The target is a C2 domain-containing protein from the plant order Brassicales, and the sequence used may be one domain of it. The site is a mostly beta-strand surface that mixes hydrophobic and polar side chains, bordered by loops that include both ends of the chain.

Target sequence: MEDLVGLLRIRVKRGMNLVSRDSQSSDPFVVVTMGSQTLKTHRVENNCNPEWNDELTLAFNDHNQPVILEVYDKDTFTSHDKMGDAEIDIRPFLEIQAMGLQDLPDGTEVKRVKPSTDNCLAQESRIAFSNGKIVQDMVLKLRNVESGDVEIQIEWISVP

The binder is a 125-residue nanobody that starts as: QVQLVESGGGSVQAGGSLRLSCAASGSTLSSYAVGWFRQAPGKEREGVAALLASFGVTYYANSVKGRFTVSLDNAKNTVYLQMNSLKPEDTALYYCAATTILKGINLHPDHFDYWGQGTQVTVSA

All structures and binding effects described here are computed, and nothing has been measured. Numbering runs sequentially along each chain, without an antibody scheme.

At the start, CDR2 sets Phe55 against target Leu4, Leu7 and the C-terminal tail, and Tyr59 against target Arg9. CDR3 runs past target Thr57, Leu39 and Lys40. Each variant is compared with the parent sequence, meaning the best design so far, and its swaps are kept only if it scores higher.

Ser54Leu/Tyr59Ile lowers predicted affinity. Binder position 54 only grazes target Pro160 with either side chain. Tyr59, however, lies against target Arg9 and hydrogen-bonds to Thr57, whereas isoleucine has no hydroxyl and hardly reaches target Glu55 and Thr57. The lost tyrosine is a plausible cause, though the swaps are not separated.

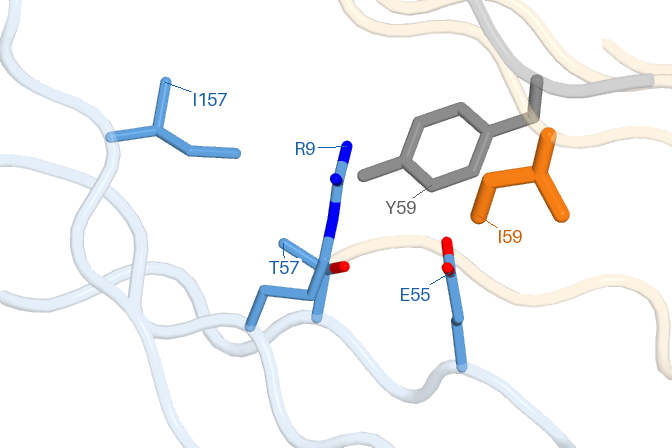
Tyr59Ile near target Arg9, Glu55 and Thr57, with the old side chain gray, the new one orange and target residues blue. Throughout, dashed lines are the polar contacts of just the one model drawn; the description keeps to bonds found in a majority of the models.

Tyr59Gly also scores below the parent sequence. Glycine gives up the contacts with target Arg9 and Thr57 and makes no lasting replacement. This single swap suggests that the tyrosine's reach matters, although glycine may also loosen the backbone.

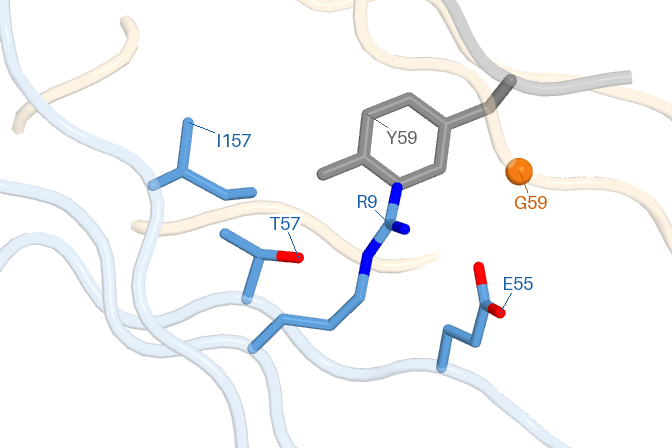
Tyr59Gly beside target Arg9, Glu55, Thr57 and Ile157.

With Leu52Lys/Asn106Trp, the nanobody is far less likely to bind, by the model. In the parent, Leu52 of CDR2 brushes target Leu7, while Asn106 of CDR3 sits against target Leu39 and Leu56 and hydrogen-bonds to the Lys40 backbone. The variant cannot be placed reliably. A charge beside a leucine and a bulky ring in a small space are both possible reasons.

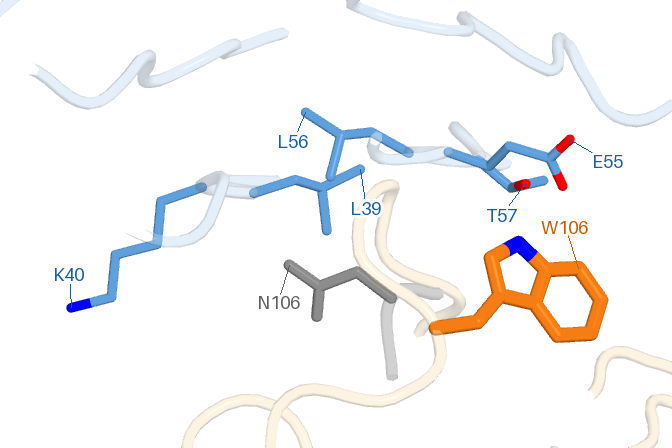
Asn106Trp laid onto the parent's pose, near target Leu39, Lys40 and Leu56.

Ser31Val, in CDR1, weakens the modelled interaction. Serine rests against target Met1, but valine finds no steady partner. Elsewhere, binder Asp110 loses its salt bridge to target Lys40, and binder Phe55 and Ile105 lose some packing. New contacts, including binder Leu102 with target Leu4, apparently do not compensate for what looks like a shifted pose.

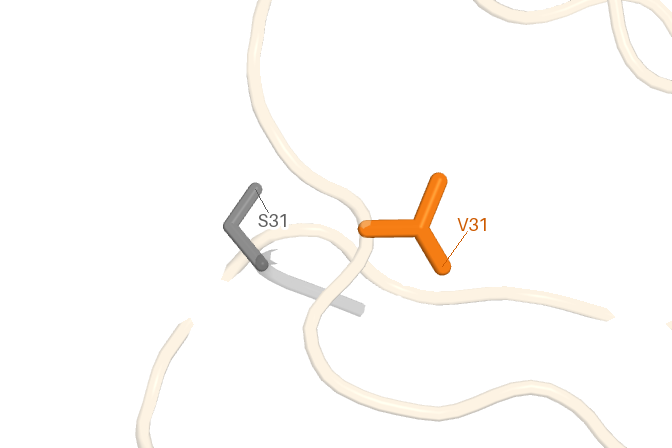
Ser31Val, with the old binder laid onto the new pose and no target residue close enough to draw.

Asn106Ser raises predicted affinity and enters the parent sequence. Serine gives up asparagine's hydrogen bond and only skims target Lys40, Glu55 and Leu56. However, binder His111 now meets target Leu39 and hydrogen-bonds to the Thr38 backbone. The smaller residue may let CDR3 settle better, despite binder Lys65 approaching the like-charged target Arg11.

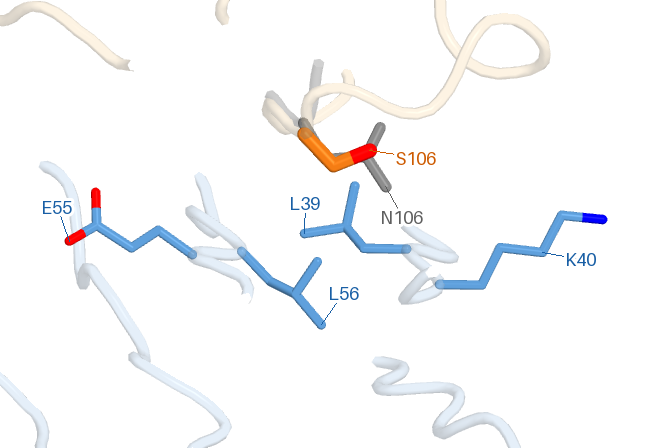
Asn106Ser among target Leu39, Lys40, Glu55 and Leu56.

Thr58Ile/Leu102Val is predicted to be very harmful. Thr58 of CDR2 lightly touches target Arg9 in the parent, and Leu102 of CDR3 leans on target Met1. The swaps remove a hydroxyl and shorten a hydrophobic side chain, but the variant's pose is too uncertain to show which matters.

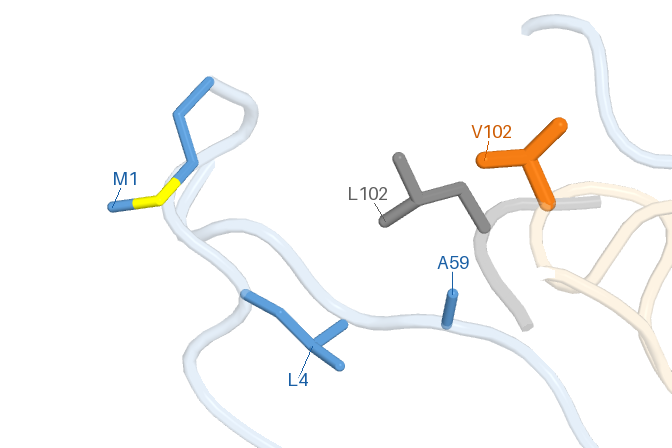
Leu102Val near target Met1, Leu4 and Ala59.

Leu102Ile/Gly104Ala/Ile105Leu scores far below the parent sequence. In this CDR3 stretch, Leu102 contacts target Met1, Gly104 lies close to target Gln37 and Leu39, and Ile105 makes a backbone-to-backbone hydrogen bond with target Thr57. No dependable complex emerges after the swaps. Although they look conservative, altered branching or an added methyl could distort a loop lying so close to a strand.

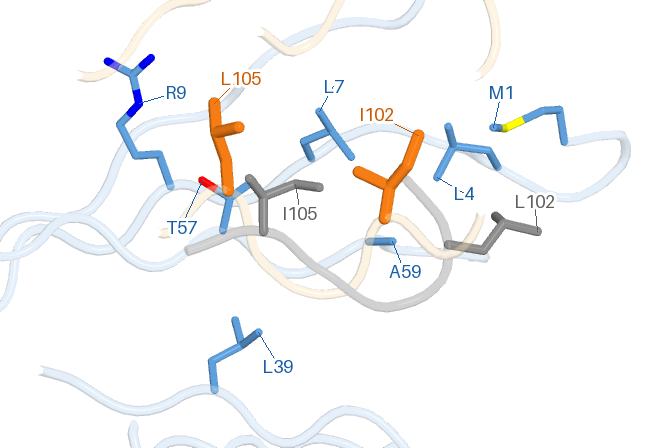
Ile105Leu and Leu102Ile laid onto the parent's pose, with target Met1, Leu7 and Thr57.

Predicted affinity falls sharply with Val57Ala/Ile101Arg/Gly104Ser. The parent's Val57 covers target Ile157, and its Ile101 meets target Leu7. Alanine offers less hydrophobic surface, arginine brings charge to a nonpolar spot, and serine adds a side chain where glycine has none. Any of these could explain why the model finds no convincing placement.

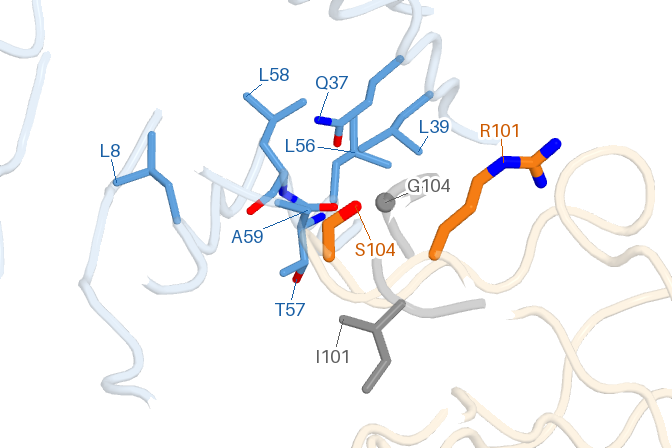
Gly104Ser and Ile101Arg laid onto the parent's pose, near target Gln37, Leu39, Thr57 and Ala59.

Lys103Tyr makes the modelled interaction much weaker. At this CDR3 position, both side chains make only glancing contact with target Gln37 and Leu39, so the contacts do not explain the loss.

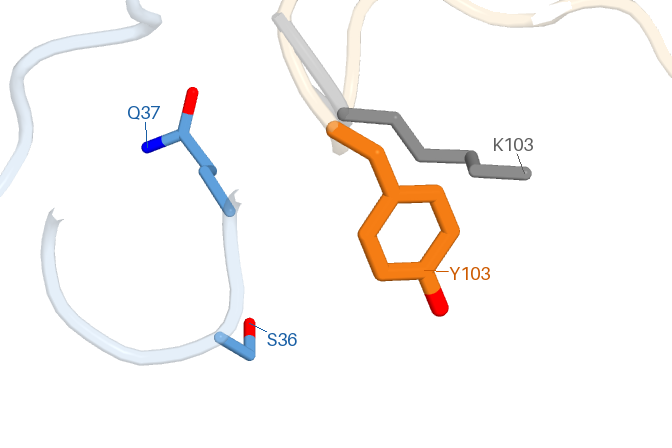
Lys103Tyr beside target Ser36 and Gln37.

Ile105Met/His111Asn is predicted to be helpful, and both swaps carry forward. Met105 keeps the backbone hydrogen bond to target Thr57. Asn111 stays against target Leu39 but loses histidine's bonds to the target backbone at Thr38 and Lys40. Meanwhile, binder Tyr59 trades its bond to target Thr57 for bonds to target Asp54 and the Glu55 backbone. That rearrangement may supply the gain, but neither swap can be credited alone.

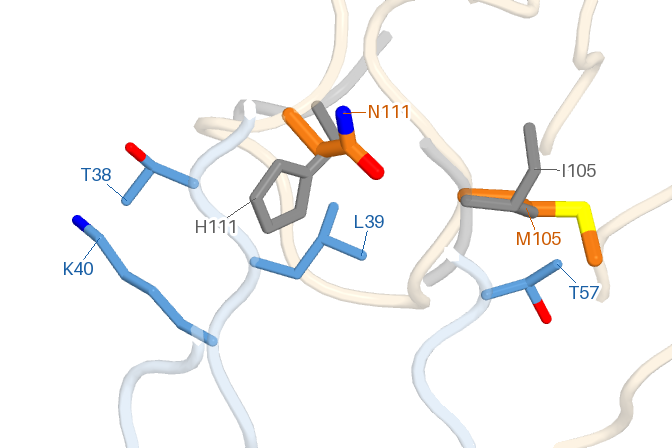
Ile105Met and His111Asn with target Thr38, Leu39, Lys40 and Thr57.

Leu52Gly/Ser106Ile/Asp110Tyr leaves the nanobody much less likely to bind, by the model. Glycine removes a side chain that skirts target Leu7 and Thr57, isoleucine adds bulk where serine meets target Leu39, and tyrosine cannot reproduce the salt bridge to target Lys40. With no trustworthy pose, all three remain suspects.

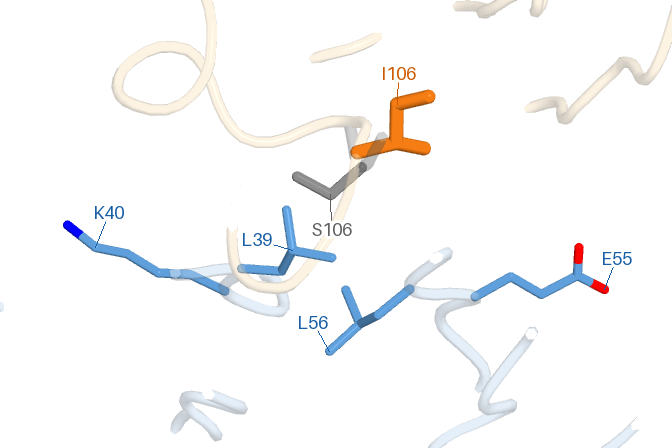
Ser106Ile laid onto the parent's pose, among target Leu39, Lys40, Glu55 and Leu56.

For Tyr59Phe/Asp110Val/Asn111Asp, predicted affinity falls steeply. Phenylalanine lacks the hydroxyl for bonding to target Asp54 and Glu55, valine cannot pair with target Lys40, and aspartate puts a charge beside target Leu39. The variant's placement is unresolved, so a loss of polar anchoring is only an inference.

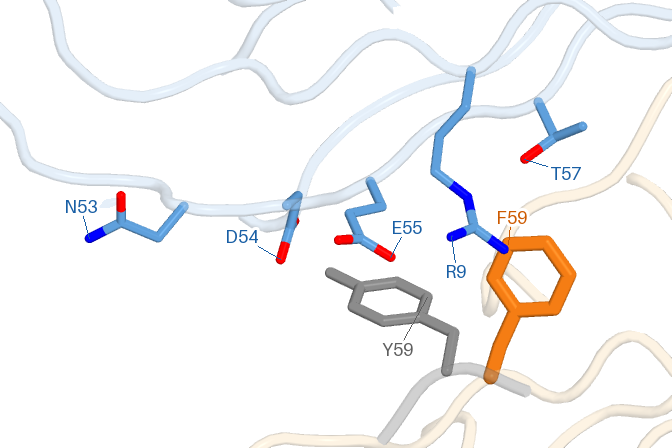
Tyr59Phe near target Arg9, Asp54 and Glu55.

The modelled interaction gets far weaker with Leu102Ile/Met105Leu/His108Ser. In the parent, Leu102 grazes target Gln37 and Ala59, Met105 bonds to the target Thr57 backbone, and His108 rests on target Lys40. Serine may be too short to replace the histidine ring, or the other swaps may reshape CDR3. The model gives no reliable structure to decide between them.

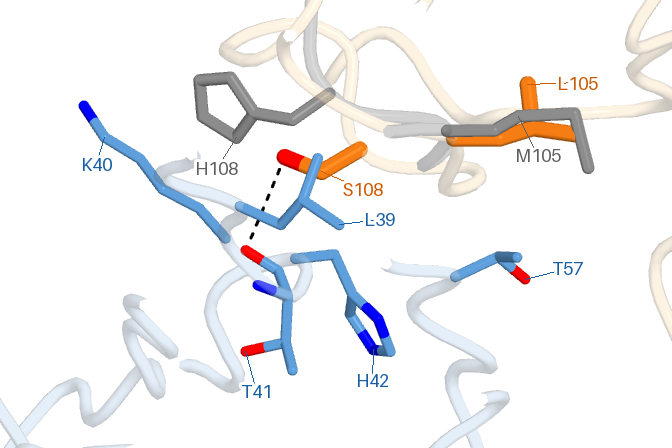
Met105Leu and His108Ser with target Leu39, Lys40 and Thr57.

Phe55Trp/Met105Trp is predicted to be strongly harmful. Phe55 nestles among target Leu4, Leu7 and Ile157 through Pro160, while Met105 lies backbone to backbone with target Thr57. The variant has no well-defined binding position, perhaps because tryptophan is too large at one or both sites.

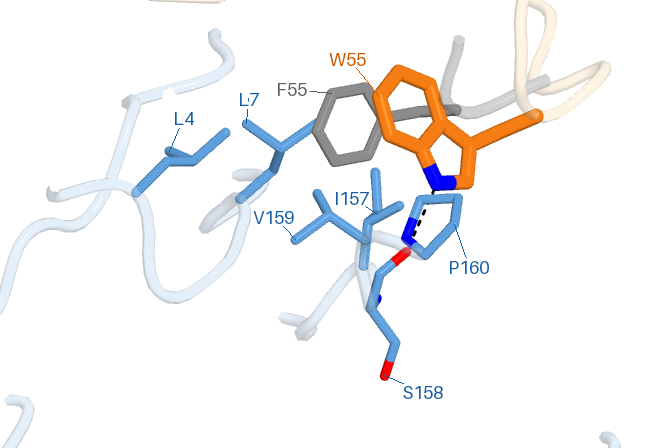
Phe55Trp among target Leu4, Leu7 and Ile157 through Pro160.

Leu52Met/Ser54Asp/Val57Ile scores above the parent sequence and is kept. Flexible Met52 presses against target Leu7, which leucine only brushes. Ile57 maintains valine's contact with target Ile157, and binder Asp54, like serine, scarcely reaches target Pro160. Fuller hydrophobic packing is a reasonable explanation, though no variant isolates these swaps.

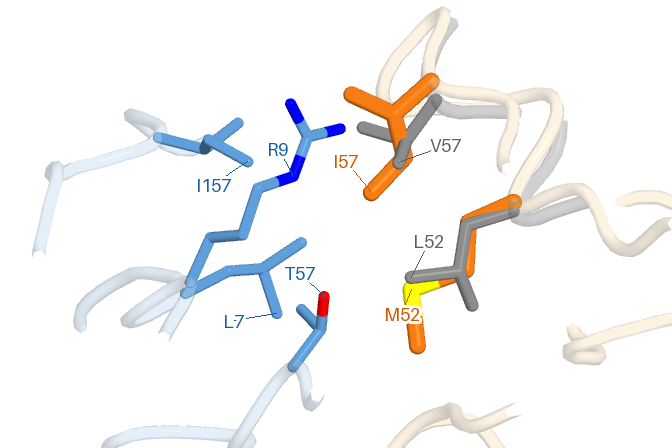
Val57Ile and Leu52Met with target Leu7, Arg9, Thr57 and Ile157.

This variant is the best overall. It carries Leu52Met/Ser54Asp/Val57Ile/Ile105Met/Asn106Ser/His111Asn and scores far above the starting design, with a confidently predicted interface.

Final sequence: QVQLVESGGGSVQAGGSLRLSCAASGSTLSSYAVGWFRQAPGKEREGVAALMADFGITYYANSVKGRFTVSLDNAKNTVYLQMNSLKPEDTALYYCAATTILKGMSLHPDNFDYWGQGTQVTVSA

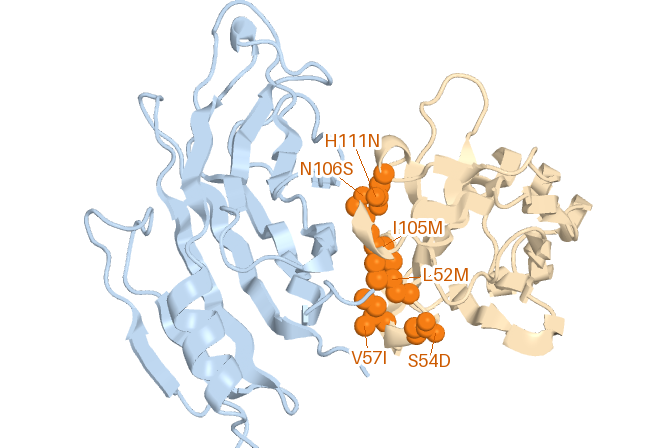
The whole final complex, with the target pale blue, the binder pale orange and side chains that differ from the start as orange spheres.

The predictions favor a binder whose CDR2 covers the hydrophobic patch around target Leu4, Leu7 and Ile157, using phenylalanine at 55 with methionine at 52 and isoleucine at 57. At binder position 59 they favor tyrosine, whose hydroxyl can reach target Asp54 and the Glu55 backbone.

In CDR3, they favor a backbone hydrogen bond from Met105 to target Thr57, a small serine at 106 and a neutral Asn111 against target Leu39, and His108 and an acidic Asp110 at target Lys40. Framework Glu44 adds a salt bridge to target Arg43.

Single swaps argue against glycine at binder position 59, valine at 31 and tyrosine at 103. Combined swaps argue, less specifically, against tryptophan at 55 or 105, bulk at 106, positive charge near target Leu7, and replacing binder Leu102, Gly104 or Asp110.